# Fitting an antibody Fv to a carrier domain

A methionine sits in a loop at one side of the binding site, with arginines nearby and a largely nonpolar helix face beyond. The target is a carrier domain-containing protein from Verrucomicrobiota, and the binder is an antibody Fv.

Target sequence: MTVKREQVLTIILETLHELGEDIASDELMNADEATRLFGARSPLDSINLVNFIAEVEERISDDFGIEIVLANQNAMSMTHSPFRRVSSCTDYVLTLIEQQKS

Starting binder: VH: EVQLVESGPALVKPTQTLTLTCSFSGFSLSTEGTGVSWIRQPPGKALEWLALILRDDGDDYITYSSSLKTRLTISKDTSKSQVVLTMTNMDPVDTATYYCARSLTGRDSLGTYLDLWGRGTLVTVSS VL: QPVLTQPPSASGTPGQRVTISCSGSSSLFRYLEISWYQQVPGTAPKLLIYGNNKRPSGVPDRFSGSKSATSASLAISGLQSEDEADYYCAATFSVIPSPTVFGGGTKLTVL

Folding the sequences together gives this model.
């Protein structure tokens, strides 16, 4: 019952690829760990980001039977948002999954 | 003490561009998570948010009302402690009181709220 | 696109508790963070509640806010004549700075 980082990263990248097709964004269709999800240079607007978050929560539940809430009010600031990049989002999801094991 | 004051023309003709200036004091737009929004209110009608400029990671994060974004530009002049809104192609339905307000993010979230408002300036769009 | 619905009016007598609702039609409501504003006629709006339920300094504790996955409420206890005003809910996403959406406003009459 150990969820690995590469499994979470795959879910995130597949979700971004599908969103990229929906909004015609080459950057999202070719997303990697460095891709920005947040900020002035992100290919996502706010509604796209929230839809992405909702979809990741659903896929984690479907794949692992684990309920996580990415949009909680803890530890979010402009400079330390977990949604800055794919890499930080992946690590944040892993942290939330690990908290469910306690 | 934090203050914001709107300035601009009281009367604009249809098709003209409106330029509004928000002059503020008591805070800095260099502070992360601090910004200025513009809001308008037609006489007797609801508040309508227009635009935000917010400090984000050493840069400016700008967002607009989706219905008006092609007509709006928000910018800042840090040397004058001012934020400027331009709105193109004015129409009589754009007659409203225009407010600027300080936008803040919270400590635990990036939700924004408007903690201090200017007094507003009435802009009438008429021939 | 989130839409916020408020009753157009509400009323109460001095000393009573009044609630004003703010509901969304979108499944995305659970991602919203709600703030509330009071507007006395002829004046600029004033912040009453931010972060769903937090009061800024200077706002009396008889004003309170709450939020569920589908709606938010402003409660005013110990109603006073000076509470007669327009009240607006507003929403942004909690995870990203985003456009603010205002409700249509509620005119509160103190009988």
């Amino acid at each position: 019952m150990t969820v690995k980082r590469e499994q979470v990263l795959t879910i995130i990248l597949e979700t971004l690829h599908e969103l990229g097709e929906d909004i015609a964004s080459d950057e999202l269709m070719n997303a990697d760990e460095a891709t920005r999800l947040f900020g002035a240079r992100s290919p996502l607007d706010s509604i796209n980001l929230v839809n992405f978050i909702a979809e990741v929560e659903e896929r984690i539940s479907d794949d692992f039977g684990i309920e996580i809430v990415l949009a909680n009010q803890n530890a979010m600031s402009m400079t330390h948002s977990p949604f800055r990049r794919v890499s930080s989002c992946t690590d944040y999801v892993l942290t939330l999954i690990e908290q469910q094991k306690s | 003490e934090v203050q914001l004051v709107e300035s601009g023309p009281a009367l604009v003709k249809p098709t003209q561009t409106l330029t509004l200036t928000c002059s503020f004091s008591g805070f800095s737009l260099s502070t992360e998570g601090t910004g200025v929004s513009w809001i308008r209110q037609p006489p007797g009608k609801a508040l309508e948010w227009l635009a935000l400029i917010l400090r984000d990671d050493g840069d400016d994060y700008i967002t607009y009302s989706s219905s008006l974004k092609t007509r709006l530009t928000i910018s800042k002049d840090t040397s004058k402690s001012q934020v400027v809104l331009t709105m193109t192609n004015m129409d009589p339905v754009d007659t409203a009181t225009y407010y600027c307000a300080r936008s803040l993010t919270g400590r635990d979230s990036l939700g924004t709220y408007l903690d201090l408002w200017g007094r507003g300036t009435l802009v009438t769009v008429s021939s | 696109q989130p839409v916020l619905t408020q009753p157009p009016s509400a009323s109460g007598t001095p000393g009573q508790r009044v609630t004003i609702s703010c509901s969304g039609s979108s499944s995305l409501f659970r991602y919203l963070e709600i703030s509330w504003y009071q507007q006395v006629p002829g004046t600029a709006p004033k912040l009453l509640i931010y972060g769903n339920n937090k009061r800024p300094s200077g706002v009396p504790d008889r004003f309170s806010g709450s939020k569920s996955a589908t709606s938010a409420s402003l409660a005013i206890s110990g109603l006073q004549s000076e509470d007669e005003a327009d009240y607006y809910c507003a929403a942004t996403f909690s995870v990203i700075p985003s456009p603010t959406v205002f409700g249509g406003g509620t005119k509160l009459t103190v009988l």

Every structure here, and every gain, loss or tie in binding, is a computational estimate rather than a measurement. Binder residues carry H: (heavy) or L: (light) and are numbered sequentially along each chain; target residues have no prefix.

At the start, the heavy chain meets the loops around M78, F38 and R84, while the light chain covers the helix from S46 to E57. Each variant is made from the baseline, the best design so far.

## 1. H:61 and H:108

Checked in silico, Y to D at position H:61 with D to S at position H:108 looks like a major downgrade. The H:Y61 ring rests on G39, whereas aspartate only grazes F38. H:108 stays peripheral. H:D57 gains bonds to H80 and R84, but H:D56 leaves M78 and H:L110 leaves S77. Losing the ring is a plausible cause, though it is not isolated.

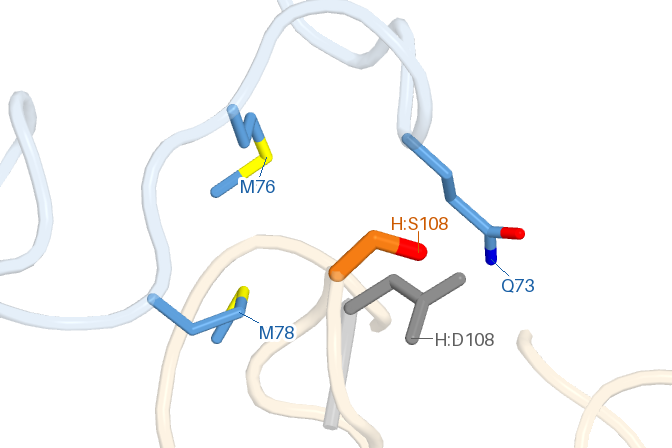
D to S at position H:108, with the old side chain gray, the new one orange, and target Q73, M76 and M78 blue. Here and below, any dashes link polar atoms that lie close in one sampled model; the text follows the consensus of the predictions, so the two can differ.

## 2. L:95

Introducing V to W at position L:95 sharply decreases predicted affinity. This CDR-L3 valine nestles among I53, A71, M76 and F83. With tryptophan, the binder cannot be placed reliably, which suggests that the hydrophobic pocket is too small for an indole ring.

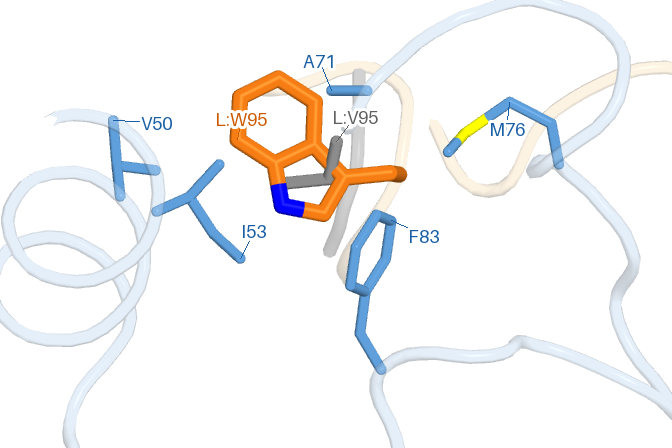
V to W at position L:95, with target V50, I53, A71, M76 and F83.

## 3. H:108

Following D to V at position H:108, the binder is predicted to bind about as strongly as before. Aspartate skims Q73, N74 and M76; valine skims Q73, N74 and A75. Charge seems to matter little at this loosely engaged edge. The baseline stays.

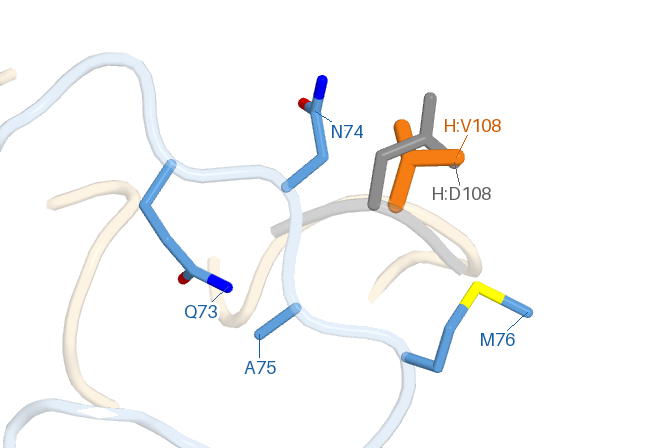
D to V at position H:108, with target Q73, N74, A75 and M76.

## 4. L:96 and L:97

Predicted affinity class for I to T at position L:96 with P to S at position L:97: severely compromised. In the baseline, L:I96 lies against F38, S46 and L49, and L:P97 against M78. The variant has no dependable binding geometry. Hydroxyls may suit this oily patch poorly, or losing proline may loosen CDR-L3.

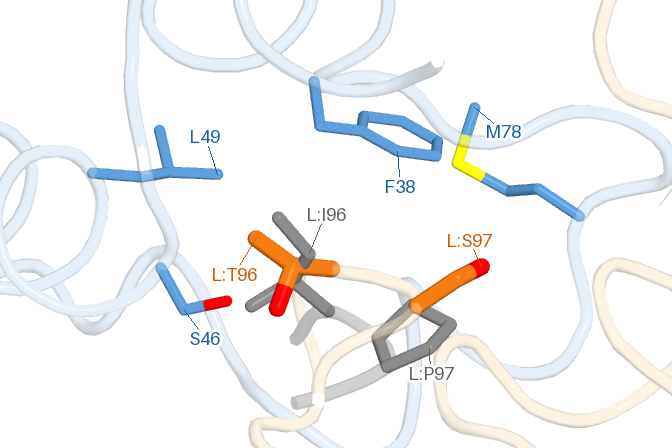
I to T at position L:96 and P to S at position L:97, with target F38, S46, L49 and M78.

## 5. L:33

When it comes to E to S at position L:33, modelled binding gets worse. Glutamate only brushes Q73, and serine makes no lasting contact. Elsewhere, H:L110 loses F38 and S77 and H:D56 loses M78, although H:D57 gains a salt bridge to R36. The glutamate may help position the heavy-chain loops indirectly.

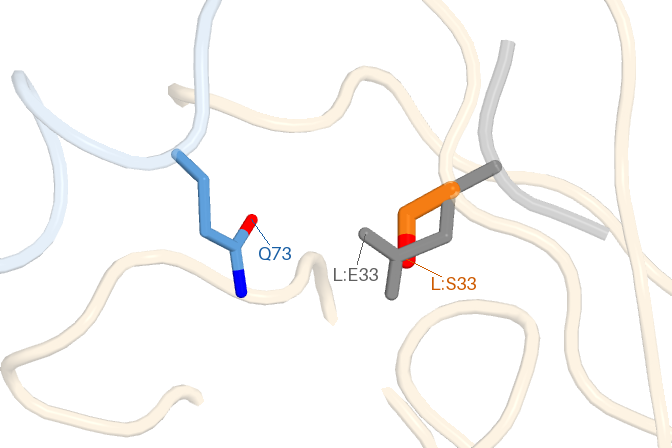
E to S at position L:33, with target Q73.

## 6. H:107, L:53 and L:96

Checked in silico, R to D at position H:107, N to D at position L:53 and I to A at position L:96 together look like an upgrade. H:107 grazes M76 either way, and L:53 never settles on the target. Alanine keeps F38 but gives up S46 and L49. Neighbouring L:V95 takes over L49, and H:D57 pairs with R36.

A smaller side chain may let CDR-L3 reseat, but the added negative charge could also contribute. All three mutations enter the baseline.

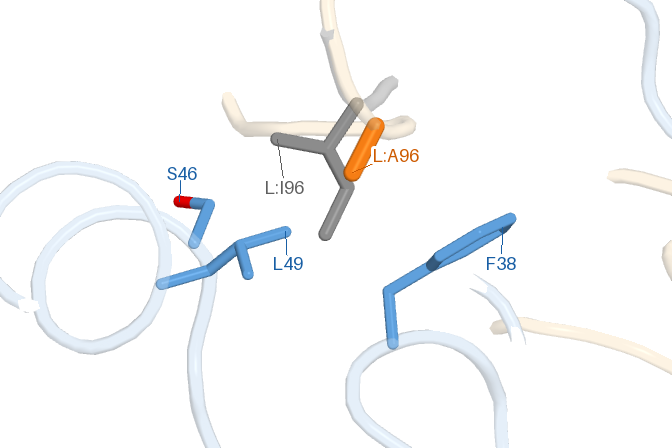
I to A at position L:96, with target F38, S46 and L49.

## 7. L:93 and L:95

Introducing F to V at position L:93 and V to I at position L:95 increases predicted affinity. L:V93 retains V50 while dropping the ring's contacts with S46 and I47. L:I95 meets L49, I53, A71 and F83, just as valine does. The contacts alone do not explain the gain, though an extra carbon may fill the pocket more snugly. Both mutations carry forward.

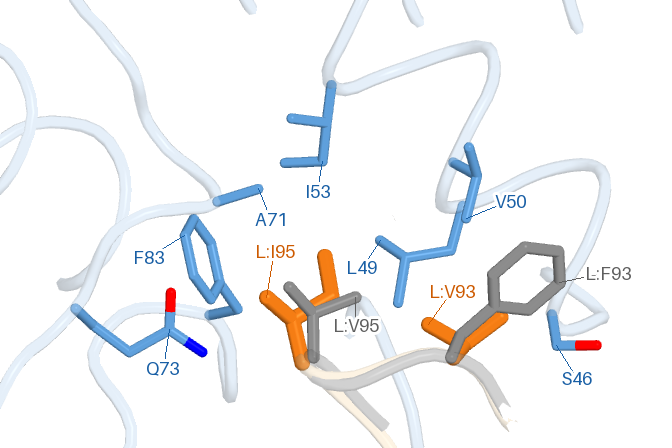
V to I at position L:95 and F to V at position L:93, with target S46, L49, V50, I53, A71 and F83.

## 8. H:110

Following L to F at position H:110, the binder is expected to bind more weakly. Leucine in CDR-H3 fits against F38, S77 and M78; phenylalanine abandons these for S81. Both are hydrophobic, so shape is the likely problem: a broad, rigid ring may not fit where a branched chain does. Leucine stays.

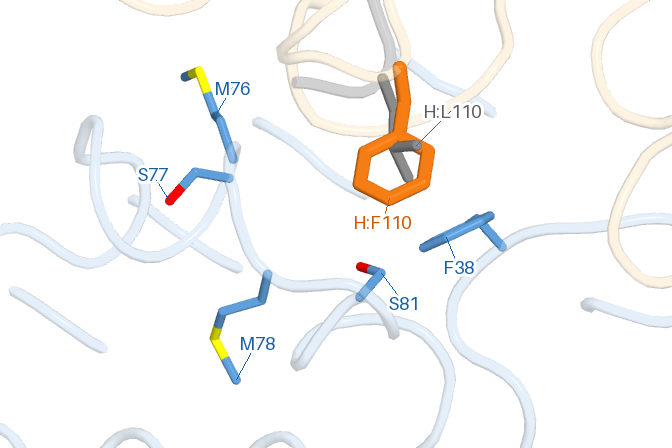
L to F at position H:110, with target F38, M76, S77, M78 and S81.

## 9. L:32

Predicted affinity class for L to Y at position L:32: improved. Leucine has no consistent target contact, while tyrosine just reaches V50. Farther away, H:D57 forms a salt bridge with R41, H:D59 leans on R41, and L:Q1 meets I47. With so light a direct contact, the benefit may come from how the whole Fv sits. L:Y32 joins the baseline.

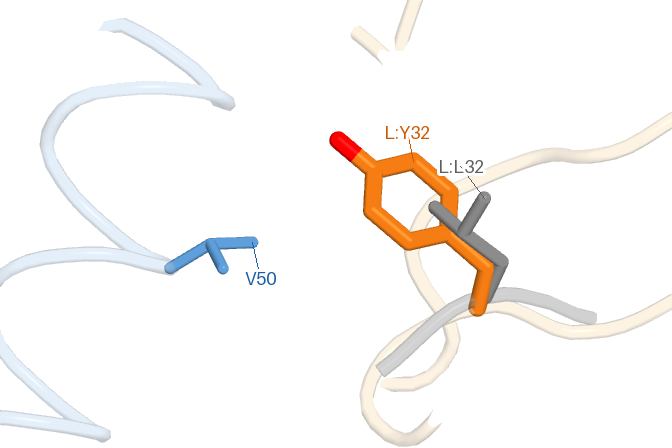
L to Y at position L:32, with target V50.

## 10. H:33 and L:95

When it comes to G to S at position H:33 with I to Q at position L:95, computed binding stays about where it was. Glutamine keeps I53 and F83 but loses L49, A71 and M76. Serine presses against M78, which glycine only grazes, and other contacts around M78 reshuffle. A gain there may offset poorer pocket filling, or both effects may be small. Neither mutation is kept.

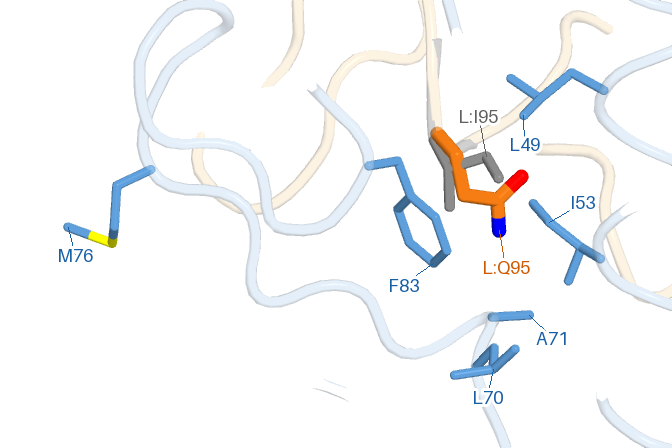
I to Q at position L:95, with target L49, I53, A71, M76 and F83.

## 11. H:57, H:61 and L:52

Checked in silico, D to Q at position H:57, Y to E at position H:61 and N to Y at position L:52 together look like a steep downgrade. Neutral H:Q57 trades salt bridges with R36 and R41 for hydrogen bonds to R84 and the S81 backbone. H:E61 pairs with R84 but leaves G39, and L:Y52 loses asparagine's hydrogen bond to Q73. The new bonds apparently fail to compensate, and any of the mutations could be responsible.

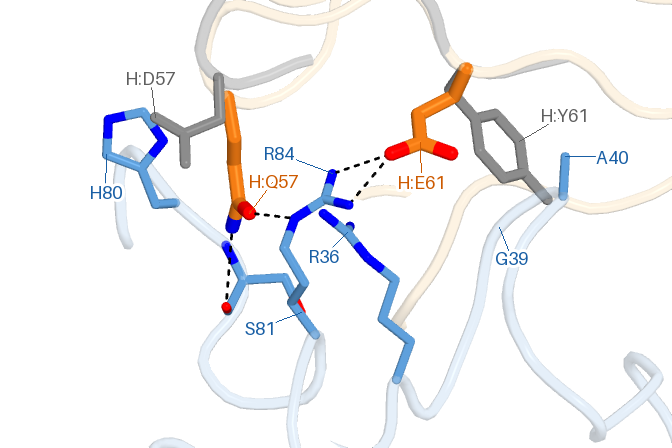
D to Q at position H:57 and Y to E at position H:61, with the old binder overlaid on the new pose beside target R36, G39, H80, S81 and R84.

## 12. H:57, H:108 and L:93

Introducing D to Q at position H:57, D to Y at position H:108 and V to Y at position L:93 greatly decreases predicted affinity. H:Q57 hydrogen-bonds to the M78 backbone but again forfeits the R36 and R41 salt bridges. H:Y108 remains peripheral, while L:Y93 adds S46 and I47 as L:Q1 loses I47. The mutation shared with variant 11 points to the lost charge at H:57, without isolating it.

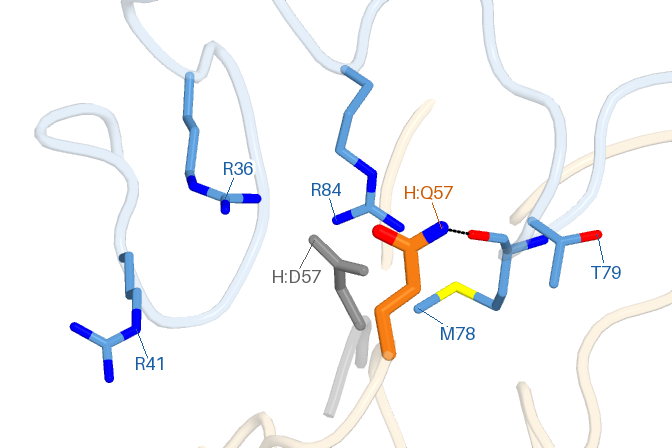
D to Q at position H:57, with target R36, R41, M78, T79 and R84.

## 13. H:57 and H:58

Following D to E at position H:57 and G to D at position H:58, the binder is predicted to bind more strongly. Where aspartate bridges R36 and R41, the longer H:E57 bridges R36 and R84 and hydrogen-bonds to T79. H:E32 also gains a hydrogen bond to T79, H:L54 meets M78, and H:Y61 reaches A40, though some packing lapses elsewhere.

H:58 has no stable target contact before or after, but aspartate may reshape CDR-H2 or complement the arginines from a distance. Both mutations are kept.

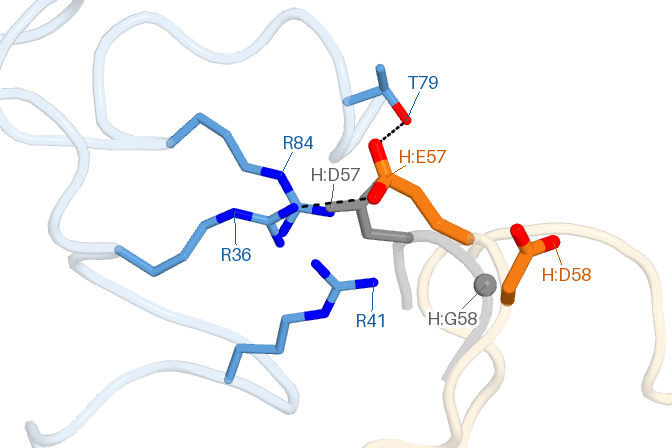
D to E at position H:57 and G to D at position H:58, with target R36, R41, T79 and R84.

## 14. H:61, L:31 and L:96

Predicted affinity class for Y to L at position H:61, Y to M at position L:31 and A to L at position L:96: heavily compromised. L:Y31 lies along the helix and hydrogen-bonds to target E57. Methionine keeps V50 and I53 but loses A54, E57 and A71. H:L61 exchanges A40 for F38, and binder H:E57 loses R36. L:L96 reaches S46 and L49, yet this extra packing does not rescue the combination.

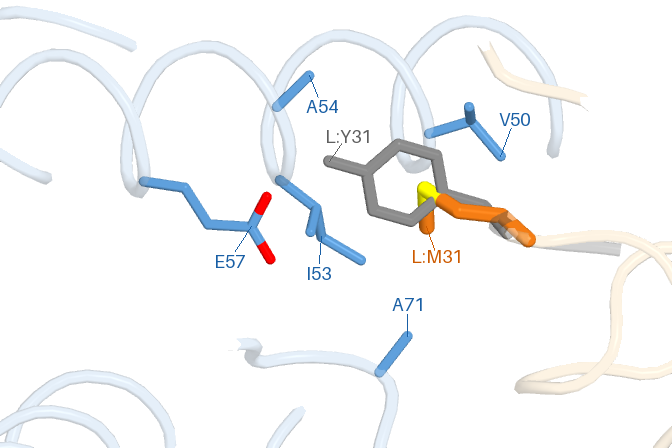
Y to M at position L:31, with target V50, I53, A54, E57 and A71.

## 15. L:31, L:93 and L:98

When it comes to Y to F at position L:31, V to I at position L:93 and S to L at position L:98, modelled binding gets much worse. Without the hydroxyl, L:F31 loses the hydrogen bond to target E57, along with packing against A54 and E57. L:I93 still meets V50, and L:L98 firms up a faint contact with S46, while L:Y32 slips off V50. The missing hydroxyl is a likely cause, consistent with variant 14, although crowding in CDR-L3 is also possible.

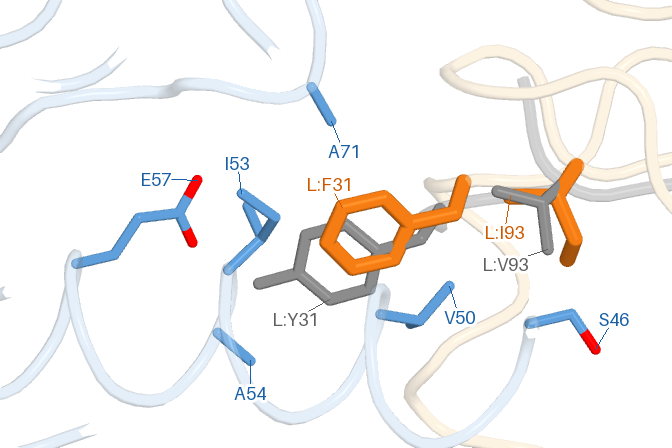
Y to F at position L:31 and V to I at position L:93, with target S46, V50, I53, A54, E57 and A71.

## The resulting design

Variant 13 is the best overall, with predicted binding far better than the start. Its acquired residues are H:E57, H:D58, H:D107, L:Y32, L:D53, L:V93, L:I95 and L:A96.

Final binder: VH: EVQLVESGPALVKPTQTLTLTCSFSGFSLSTEGTGVSWIRQPPGKALEWLALILRDEDDDYITYSSSLKTRLTISKDTSKSQVVLTMTNMDPVDTATYYCARSLTGDDSLGTYLDLWGRGTLVTVSS VL: QPVLTQPPSASGTPGQRVTISCSGSSSLFRYYEISWYQQVPGTAPKLLIYGNDKRPSGVPDRFSGSKSATSASLAISGLQSEDEADYYCAATVSIAPSPTVFGGGTKLTVL

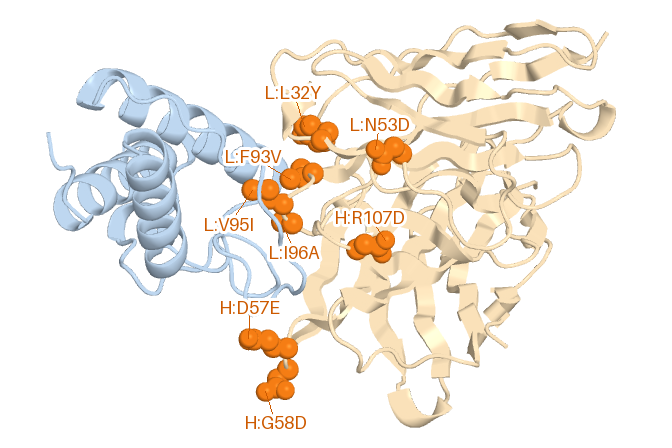
The whole final complex, with the target pale blue, the binder pale orange, and side chains that differ from the start as orange spheres.

## What this target wants

Along the helix, the predictions favor nonpolar side chains of moderate size: L:I95 against L49, I53 and F83, compact L:V93 on V50, and L:A96 with L:P97 beside F38. They also favor tyrosine at L:32, next to V50, and at L:31, where it combines helix packing with a hydrogen bond to target E57.

On the loops, they favor H:L110 against F38 and M78, H:Y61 over G39 and A40, and an acidic CDR-H2, with H:D56, H:E57 and H:D59 facing R36, R41 and R84. H:108 accepts valine with little predicted effect.

The clearest things to avoid, each tested alone, are tryptophan at L:95, phenylalanine at H:110 and serine at L:33. Combined mutations also argue, less specifically, against neutralizing H:57, replacing H:Y61 or L:Y31, and making both L:96 and L:97 polar. Overall, the predictions favor matched shape and charge over added bulk.